# Minibinder design against a Chloroflexota nucleotidyltransferase domain-containing protein

Target sequence: MREYHWPAEGTQLVAGVQPPGFAPVTEEALDEIVRRIVAELQPEKIILFGSYAYGAPSGDSDADLLVIMETDARSADRYLAVSRLLRPRPFPLDILVKTPGEIAQALERGDFFIHEIVTQGRVLYERYH

Starting binder: QIEERIERIGRRLERRYGVPDRKFVYLLVRRGMRRLLYYASDRGDLTPEERREILREFLDELEEFLEFLEAREEAQ

In silico complex, binder last:
Amino acid sequence: MREYHWPAEGTQLVAGVQPPGFAPVTEEALDEIVRRIVAELQPEKIILFGSYAYGAPSGDSDADLLVIMETDARSADRYLAVSRLLRPRPFPLDILVKTPGEIAQALERGDFFIHEIVTQGRVLYERYH
Amino acid sequence: QIEERIERIGRRLERRYGVPDRKFVYLLVRRGMRRLLYYASDRGDLTPEERREILREFLDELEEFLEFLEAREEAQ
């Protein structure tokens, strides 16, 4: 039986910001997220982005993750696979899954959203080569 | 039916937290809708079944969160 264990305390990413009723997103929670995803999916890279990474969260901000991995799956199935690894969870989490090729193509066409993530996001994990 | 689940979750939250806490329910529903919009706009190619699966995942997440809140409040 898989048990629901998220760190109850730890170093918060940004002081004083968390959605009502949710547990804080801590460094220890991010470590657990990385560990689960790496163990099951062997991604190339995991990046924290959005207001939690850039230091400007509002009171209703989510933690945002980009998972970069090779896959032939459709976008919905990629999302579902990662989301299900991290359930149940006591904090909101948005999950985006892209292949390295999709990232490269987005950068070539000047996609500002992807560019911001890869240049200003906080890399939580990167596979060694 | 997904719509009936959404209404039941909303009434459960209202009963427990009252009308002033509808902002909390709205924030949670907005997060689920934002997730759908991101995946629909990413390629414009989600099938109807894929949309339902993403909504079901979100509703399961909300129900698990409600169980977490209720368990924490009973422990107090």

Every structure and binding outcome here comes from prediction, with no experimental measurement behind it.

## Design 1

Substituting F to Q at position 65 left predicted binding essentially unchanged, and the starting binder remained the baseline. In the binder's third helix, F65 had rested against target G21 and F22. Glutamine kept the F22 contact and hydrogen-bonded to the backbone of target F91, perhaps offsetting the lost aromatic surface.

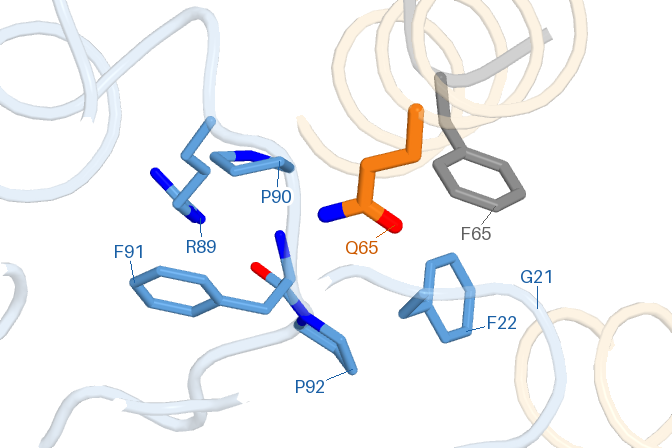
F to Q at binder position 65, with the old side chain gray, the new one orange, and target residues including G21, F22 and F91 blue. Only one of the repeated predictions is pictured each time, with dashes for its possible hydrogen bonds; the discussion ignores those that don't recur across predictions.

## Design 2

Together, R to E at position 31 and E to P at position 57 were predicted to diminish binding sharply, leaving no reliable pose. Binder R31, in the second helix, had formed a salt bridge with target D62, while binder E57 had paired with target R84 and R87. Charge repulsion, a proline disrupting the third helix, or both could have been responsible.

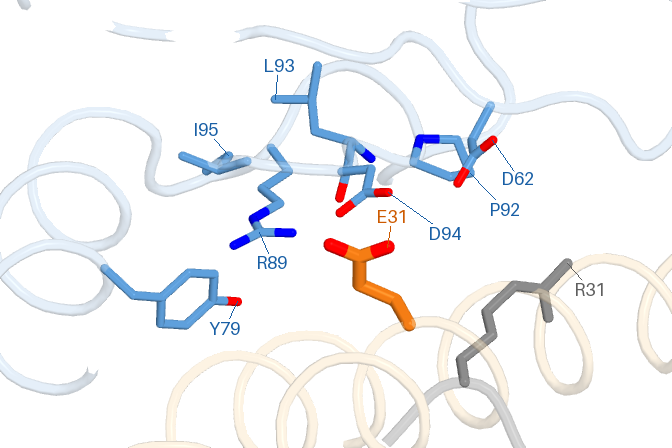
R to E at binder position 31, with target D62, P92 and D94.

## Design 3

With E to I at position 53 and D to E at position 60, predicted binding was reduced and the binder could not be placed with confidence. Binder E53 had touched target L80, and binder D60 had paired with target R87. Neither new side chain looked chemically unsuitable, so these contacts did not explain the result.

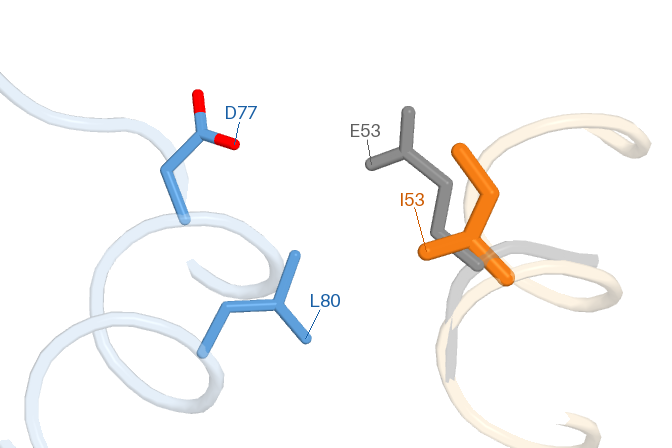
E to I at binder position 53, with target D77 and L80.

## Design 4

The substitution D to P at position 60 greatly reduced predicted binding, and no dependable pose emerged. It removed the binder acid that paired with target R87. Proline also lacks the backbone NH that a helix needs, so it probably distorted the third helix.

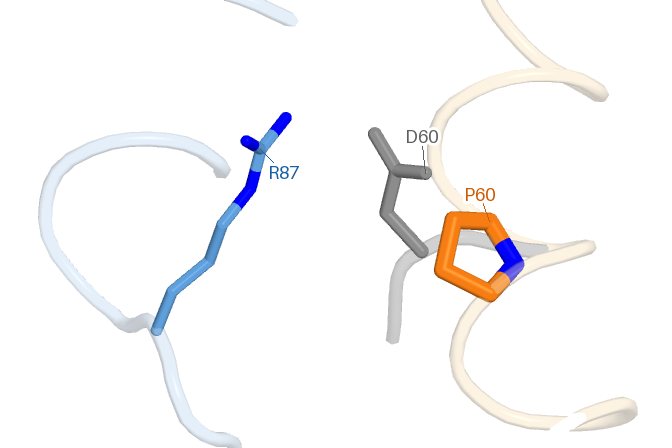
D to P at binder position 60, with target R87.

## Design 5

Predicted binding was about the same with L to Y at position 28 and R to K at position 31, and neither was kept. The pose shifted, and binder Y28 lay against target F22, which leucine had only grazed. Binder K31 preserved the salt bridge to target D62 but lost arginine's contacts with target D60 and P92. Gains and losses may have cancelled.

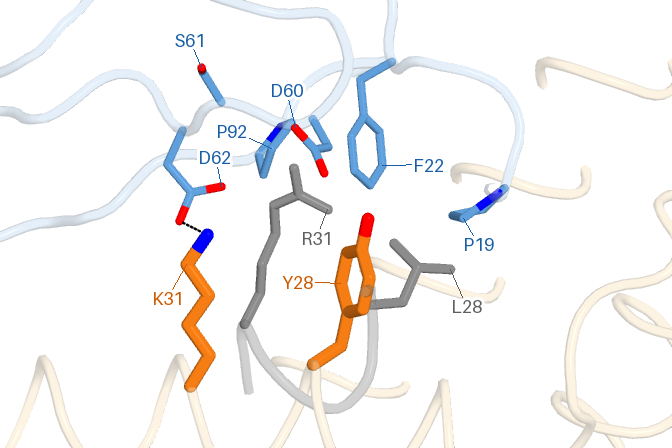
L to Y at binder position 28 and R to K at position 31, with target F22, D60, D62 and P92.

## Design 6

Combining E to D at position 50 with D to Y at position 60 was predicted to diminish binding severely, and the pose became uncertain. Binder E50 and D60 had formed salt bridges with target R74 and R87, respectively. A shorter acid might have fallen short of R74, and tyrosine offered R87 no charge, but the effects could not be separated.

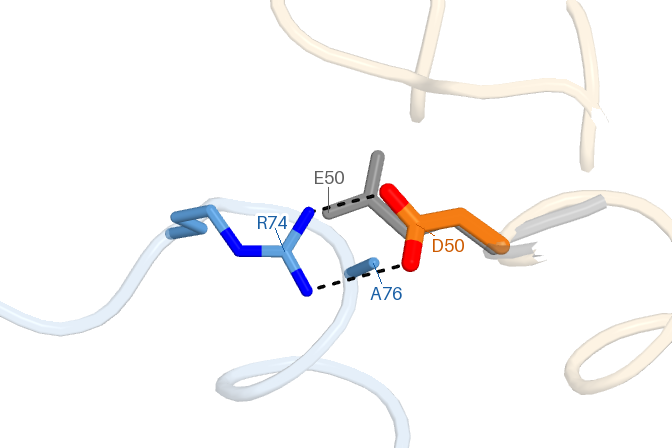
E to D at binder position 50, with target R74 and A76.

## Design 7

R to D at position 31 plus R to A at position 35 reduced predicted binding by a large margin, with no trustworthy pose. The two binder arginines had paired with target D62 and D94, respectively, and binder R35 had also hydrogen-bonded to target Y79 and the L93 backbone. Reversing one charge and deleting the other probably left the helix mismatched to this acidic patch.

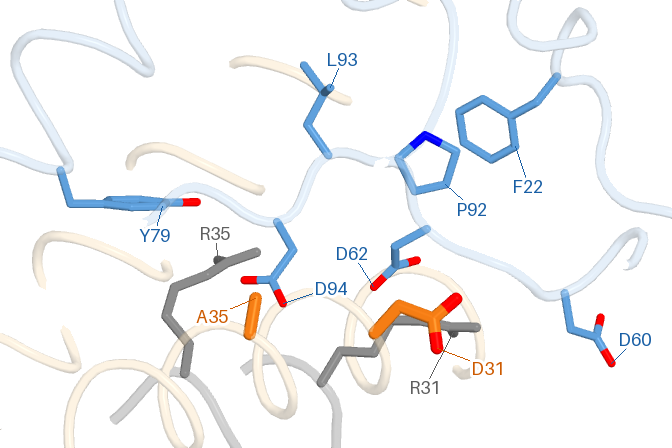
R to D at binder position 31 and R to A at position 35, with target D62, Y79 and D94.

## Design 8

F to L at position 65 was predicted to boost binding, and this design became the baseline. Phenylalanine had touched target G21 and F22, whereas leucine nestled among target F22, P90, F91 and P92. Binder R72 also gained a hydrogen bond to the target G21 backbone. A compact, branched hydrocarbon apparently suited this nonpolar site better than either the ring or glutamine.

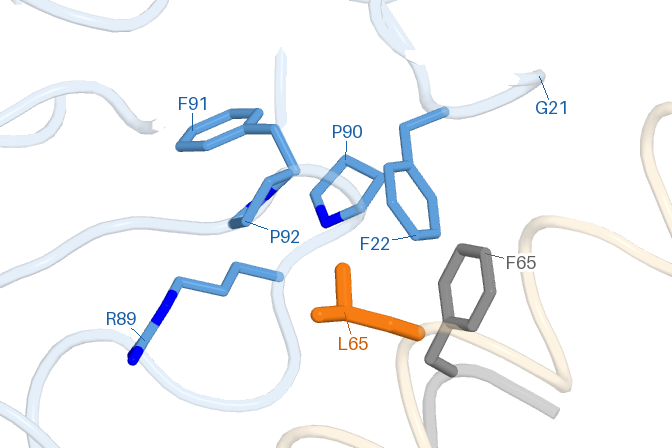
F to L at binder position 65, with target F22, P90, F91 and P92.

## Design 9

Y to Q at position 39 improved predicted binding and joined L65 in the baseline. Like tyrosine, glutamine at this second-helix position touched target Y79 and hydrogen-bonded to the target I95 backbone. It added hydrogen bonds to target S75, one through its own backbone. The slimmer amide seemed to serve these polar partners better.

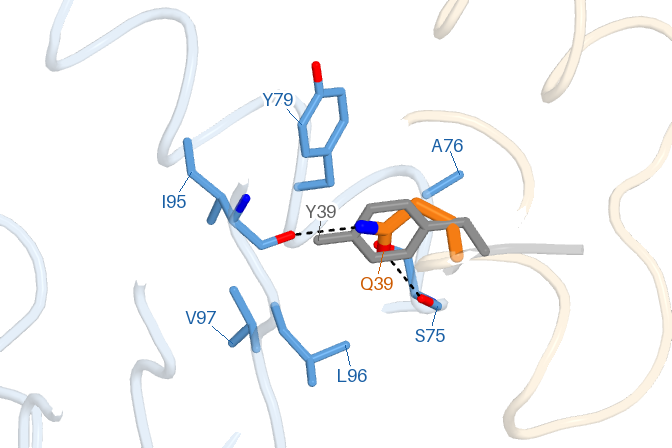
Y to Q at binder position 39, with target S75, Y79 and I95.

## Design 10

Predicted binding was reduced by R to F at position 31 together with R to E at position 35. The pose moved, and neither new residue held a consistent contact with the target. The arginines' salt bridges to target D62 and D94 disappeared, as did the one from binder R34 to target D62. This again suggested that the second helix needed positive charge.

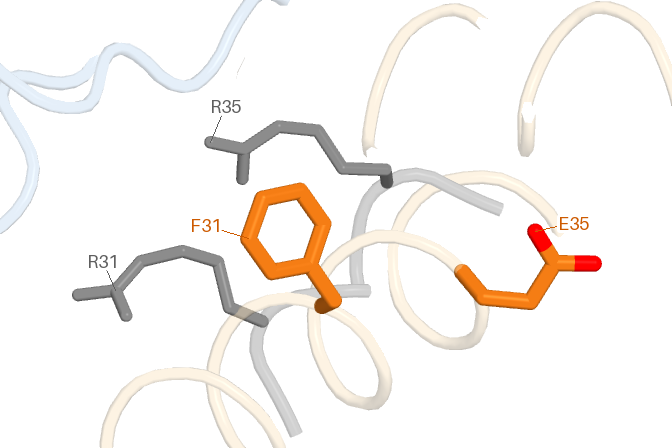
R to F at binder position 31 and R to E at position 35, with the old binder overlaid on the new pose.

## Design 11

The pair R to K at position 31 and Y to R at position 38 improved predicted binding, and both entered the baseline. Binder K31 kept the salt bridge to target D62 and the hydrogen bond to the target D60 backbone. Binder Y38 had touched target F49, D94 and F113 and hydrogen-bonded to target D64. Arginine retained the F49 contact and formed salt bridges with both acids.

Elsewhere, binder R34 gained a salt bridge to target D64, binder R35 lost its own to target D94, and binder L13 and Y17 made new contacts with target P20. Extra positive charge facing the acids was a plausible explanation, although neither substitution was tested alone.

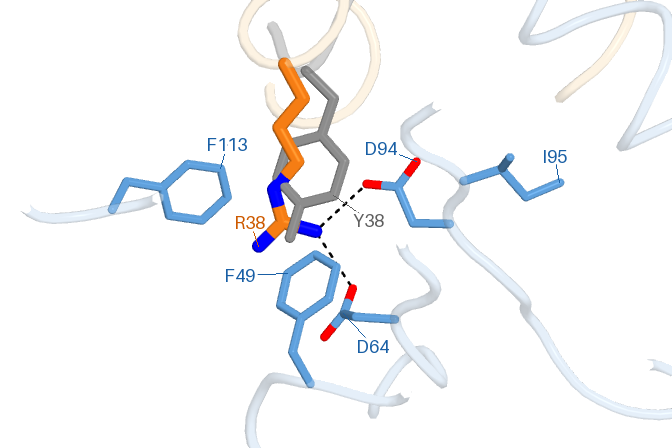
Y to R at binder position 38, with target F49, D64, D94 and F113.

## Design 12

E to D at position 64 made no clear difference to predicted binding and was not adopted. The shorter binder acid still paired with target R87 and touched target P88, suggesting that either length could reach.

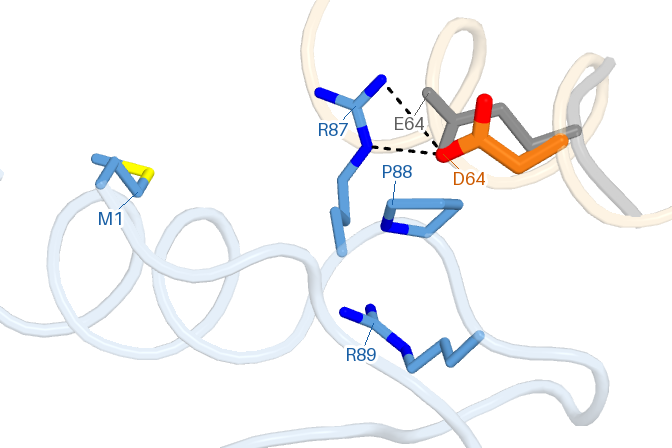
E to D at binder position 64, with target R87 and P88.

## Design 13

R to Q at position 34 was predicted to diminish binding. Binder R34 had formed salt bridges with target D62, D64 and D94, all of which the shorter, neutral glutamine only brushed. First-helix contacts with target P19 and P20 were also lost. The arginine's charge and reach probably helped anchor the binder.

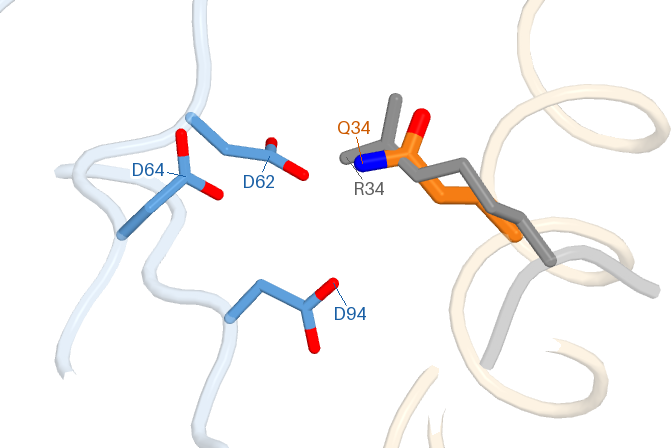
R to Q at binder position 34, with target D62, D64 and D94.

## Design 14

R to S at position 34 combined with E to Q at position 50 reduced predicted binding. Binder S34 made no lasting contact where arginine had bridged three acids. Binder Q50 still touched target A76 but lacked the salt bridge to target R74. Given design 13, losing R34 might have been enough, leaving the contribution of Q50 unclear.

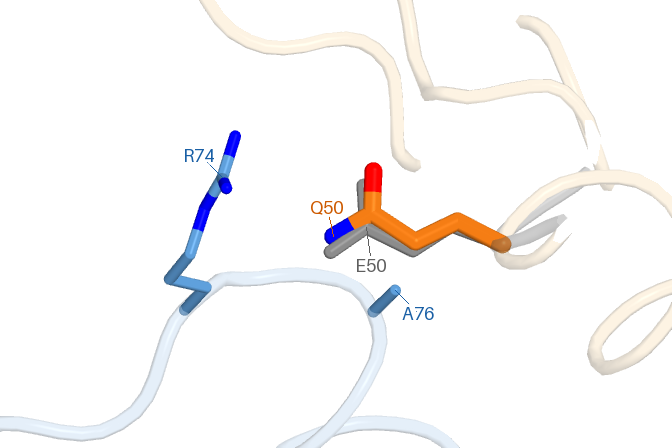
E to Q at binder position 50, with target R74 and A76.

## Design 15

With F to V at position 58, predicted binding was reduced. Binder F58 had made no consistent target contact, and valine merely grazed target Y79, so local contacts offered little explanation. Binder L13 and Y17 lost contacts with the target's P19 and P20 loop, hinting that the large ring had supported the arrangement of the helices.

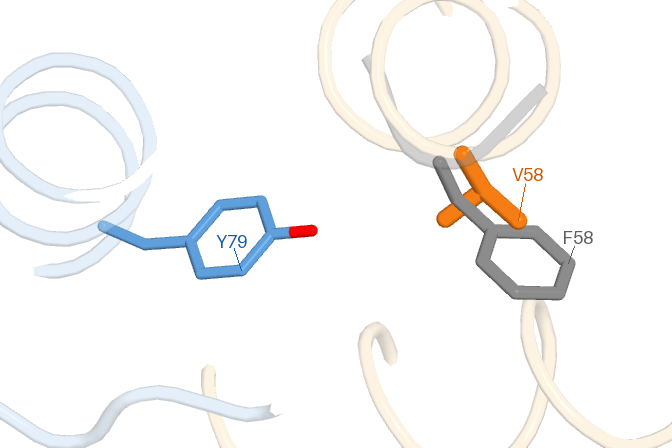
F to V at binder position 58, with target Y79.

## Design 16

F to H at position 24 and E to A at position 53 were jointly predicted to diminish binding. Binder F24 had lain against target P19 and P20, a common pairing of aromatic and proline rings, but the more polar histidine held no stable contact. Binder A53 scarcely reached target L80, which the glutamate had touched.

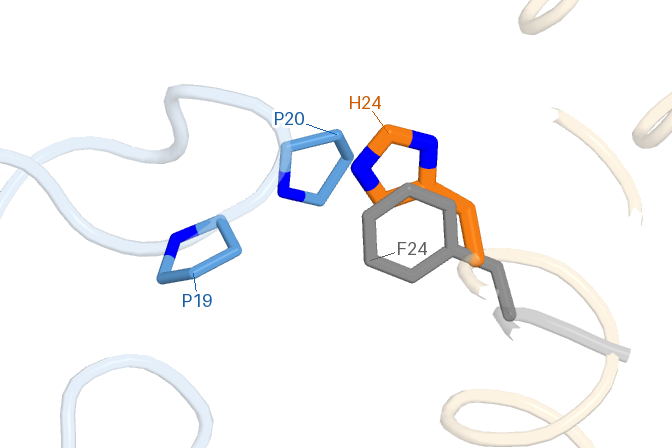
F to H at binder position 24, with target P19 and P20.

## Design 17

On its own, E to A at position 53 left predicted binding effectively unchanged, and the baseline stood. Alanine gave up most of the contact with target L80 but removed a negative charge near target D77, possibly an even trade. This pointed to H24 as the likely cause of the loss in design 16.

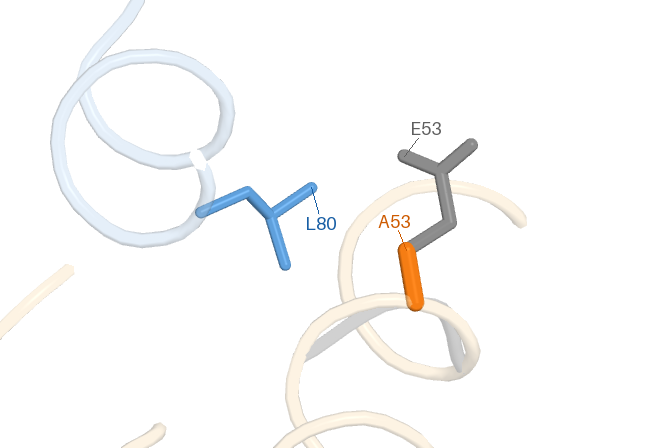
E to A at binder position 53, with target L80.

## Design 18

E to R at position 50 reduced predicted binding drastically, leaving no credible pose. Binder E50 had touched target A76 and paired with target R74. Arginine presumably turned that attraction into repulsion.

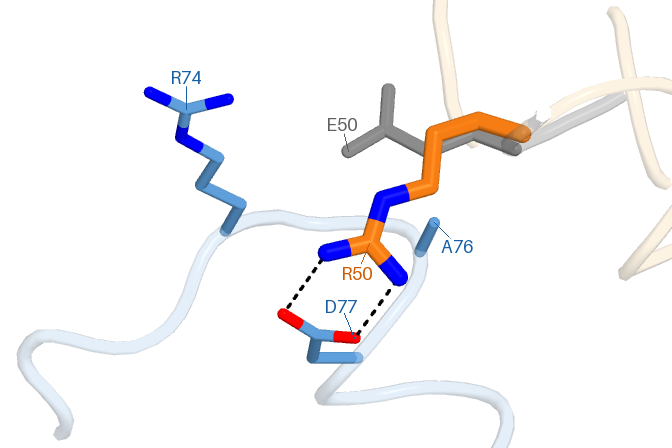
E to R at binder position 50, with target R74, A76 and D77.

## Final design and target preferences

Design 11 was the best overall, carrying K31, R38, Q39 and L65. Its predicted binding was greatly improved over the starting binder, and its interface was modelled with confidence.

Final binder: QIEERIERIGRRLERRYGVPDRKFVYLLVRKGMRRLLRQASDRGDLTPEERREILREFLDELEELLEFLEAREEAQ

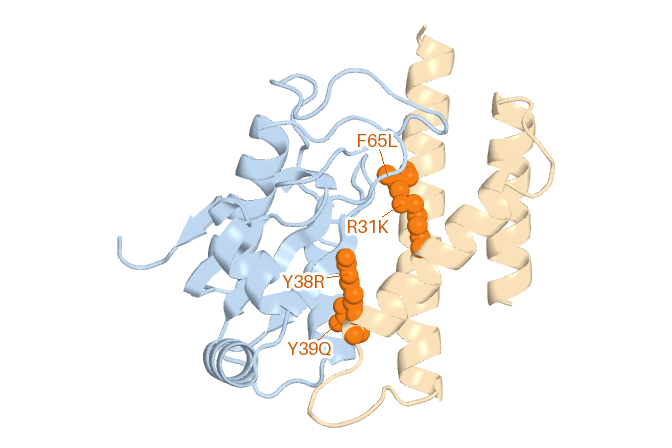
The final complex, with the target pale blue, the binder pale orange, and side chains that differ from the start as orange spheres.

The predictions favored long, positive side chains at binder positions 31, 34, 35 and 38, facing target D62, D64 and D94. The evidence was most direct for R34, while position 31 accepted lysine or arginine. On the third helix they favored acids: binder E50 opposite target R74, and binder E57, D60 and either acid at position 64 around target R87, although the individual roles of E57 and D60 were less certain.

Beyond charge, the predictions preferred binder Q39 for hydrogen bonds to target S75 and I95, binder L65 against target F22 and P90 to P92, and binder F24 against target P19 and P20. Binder position 53 tolerated alanine. They argued against neutralizing or reversing the second helix's positive face, placing a positive charge at binder position 50, putting proline in the third helix, and shrinking binder F58, even though it made no consistent contact with the target.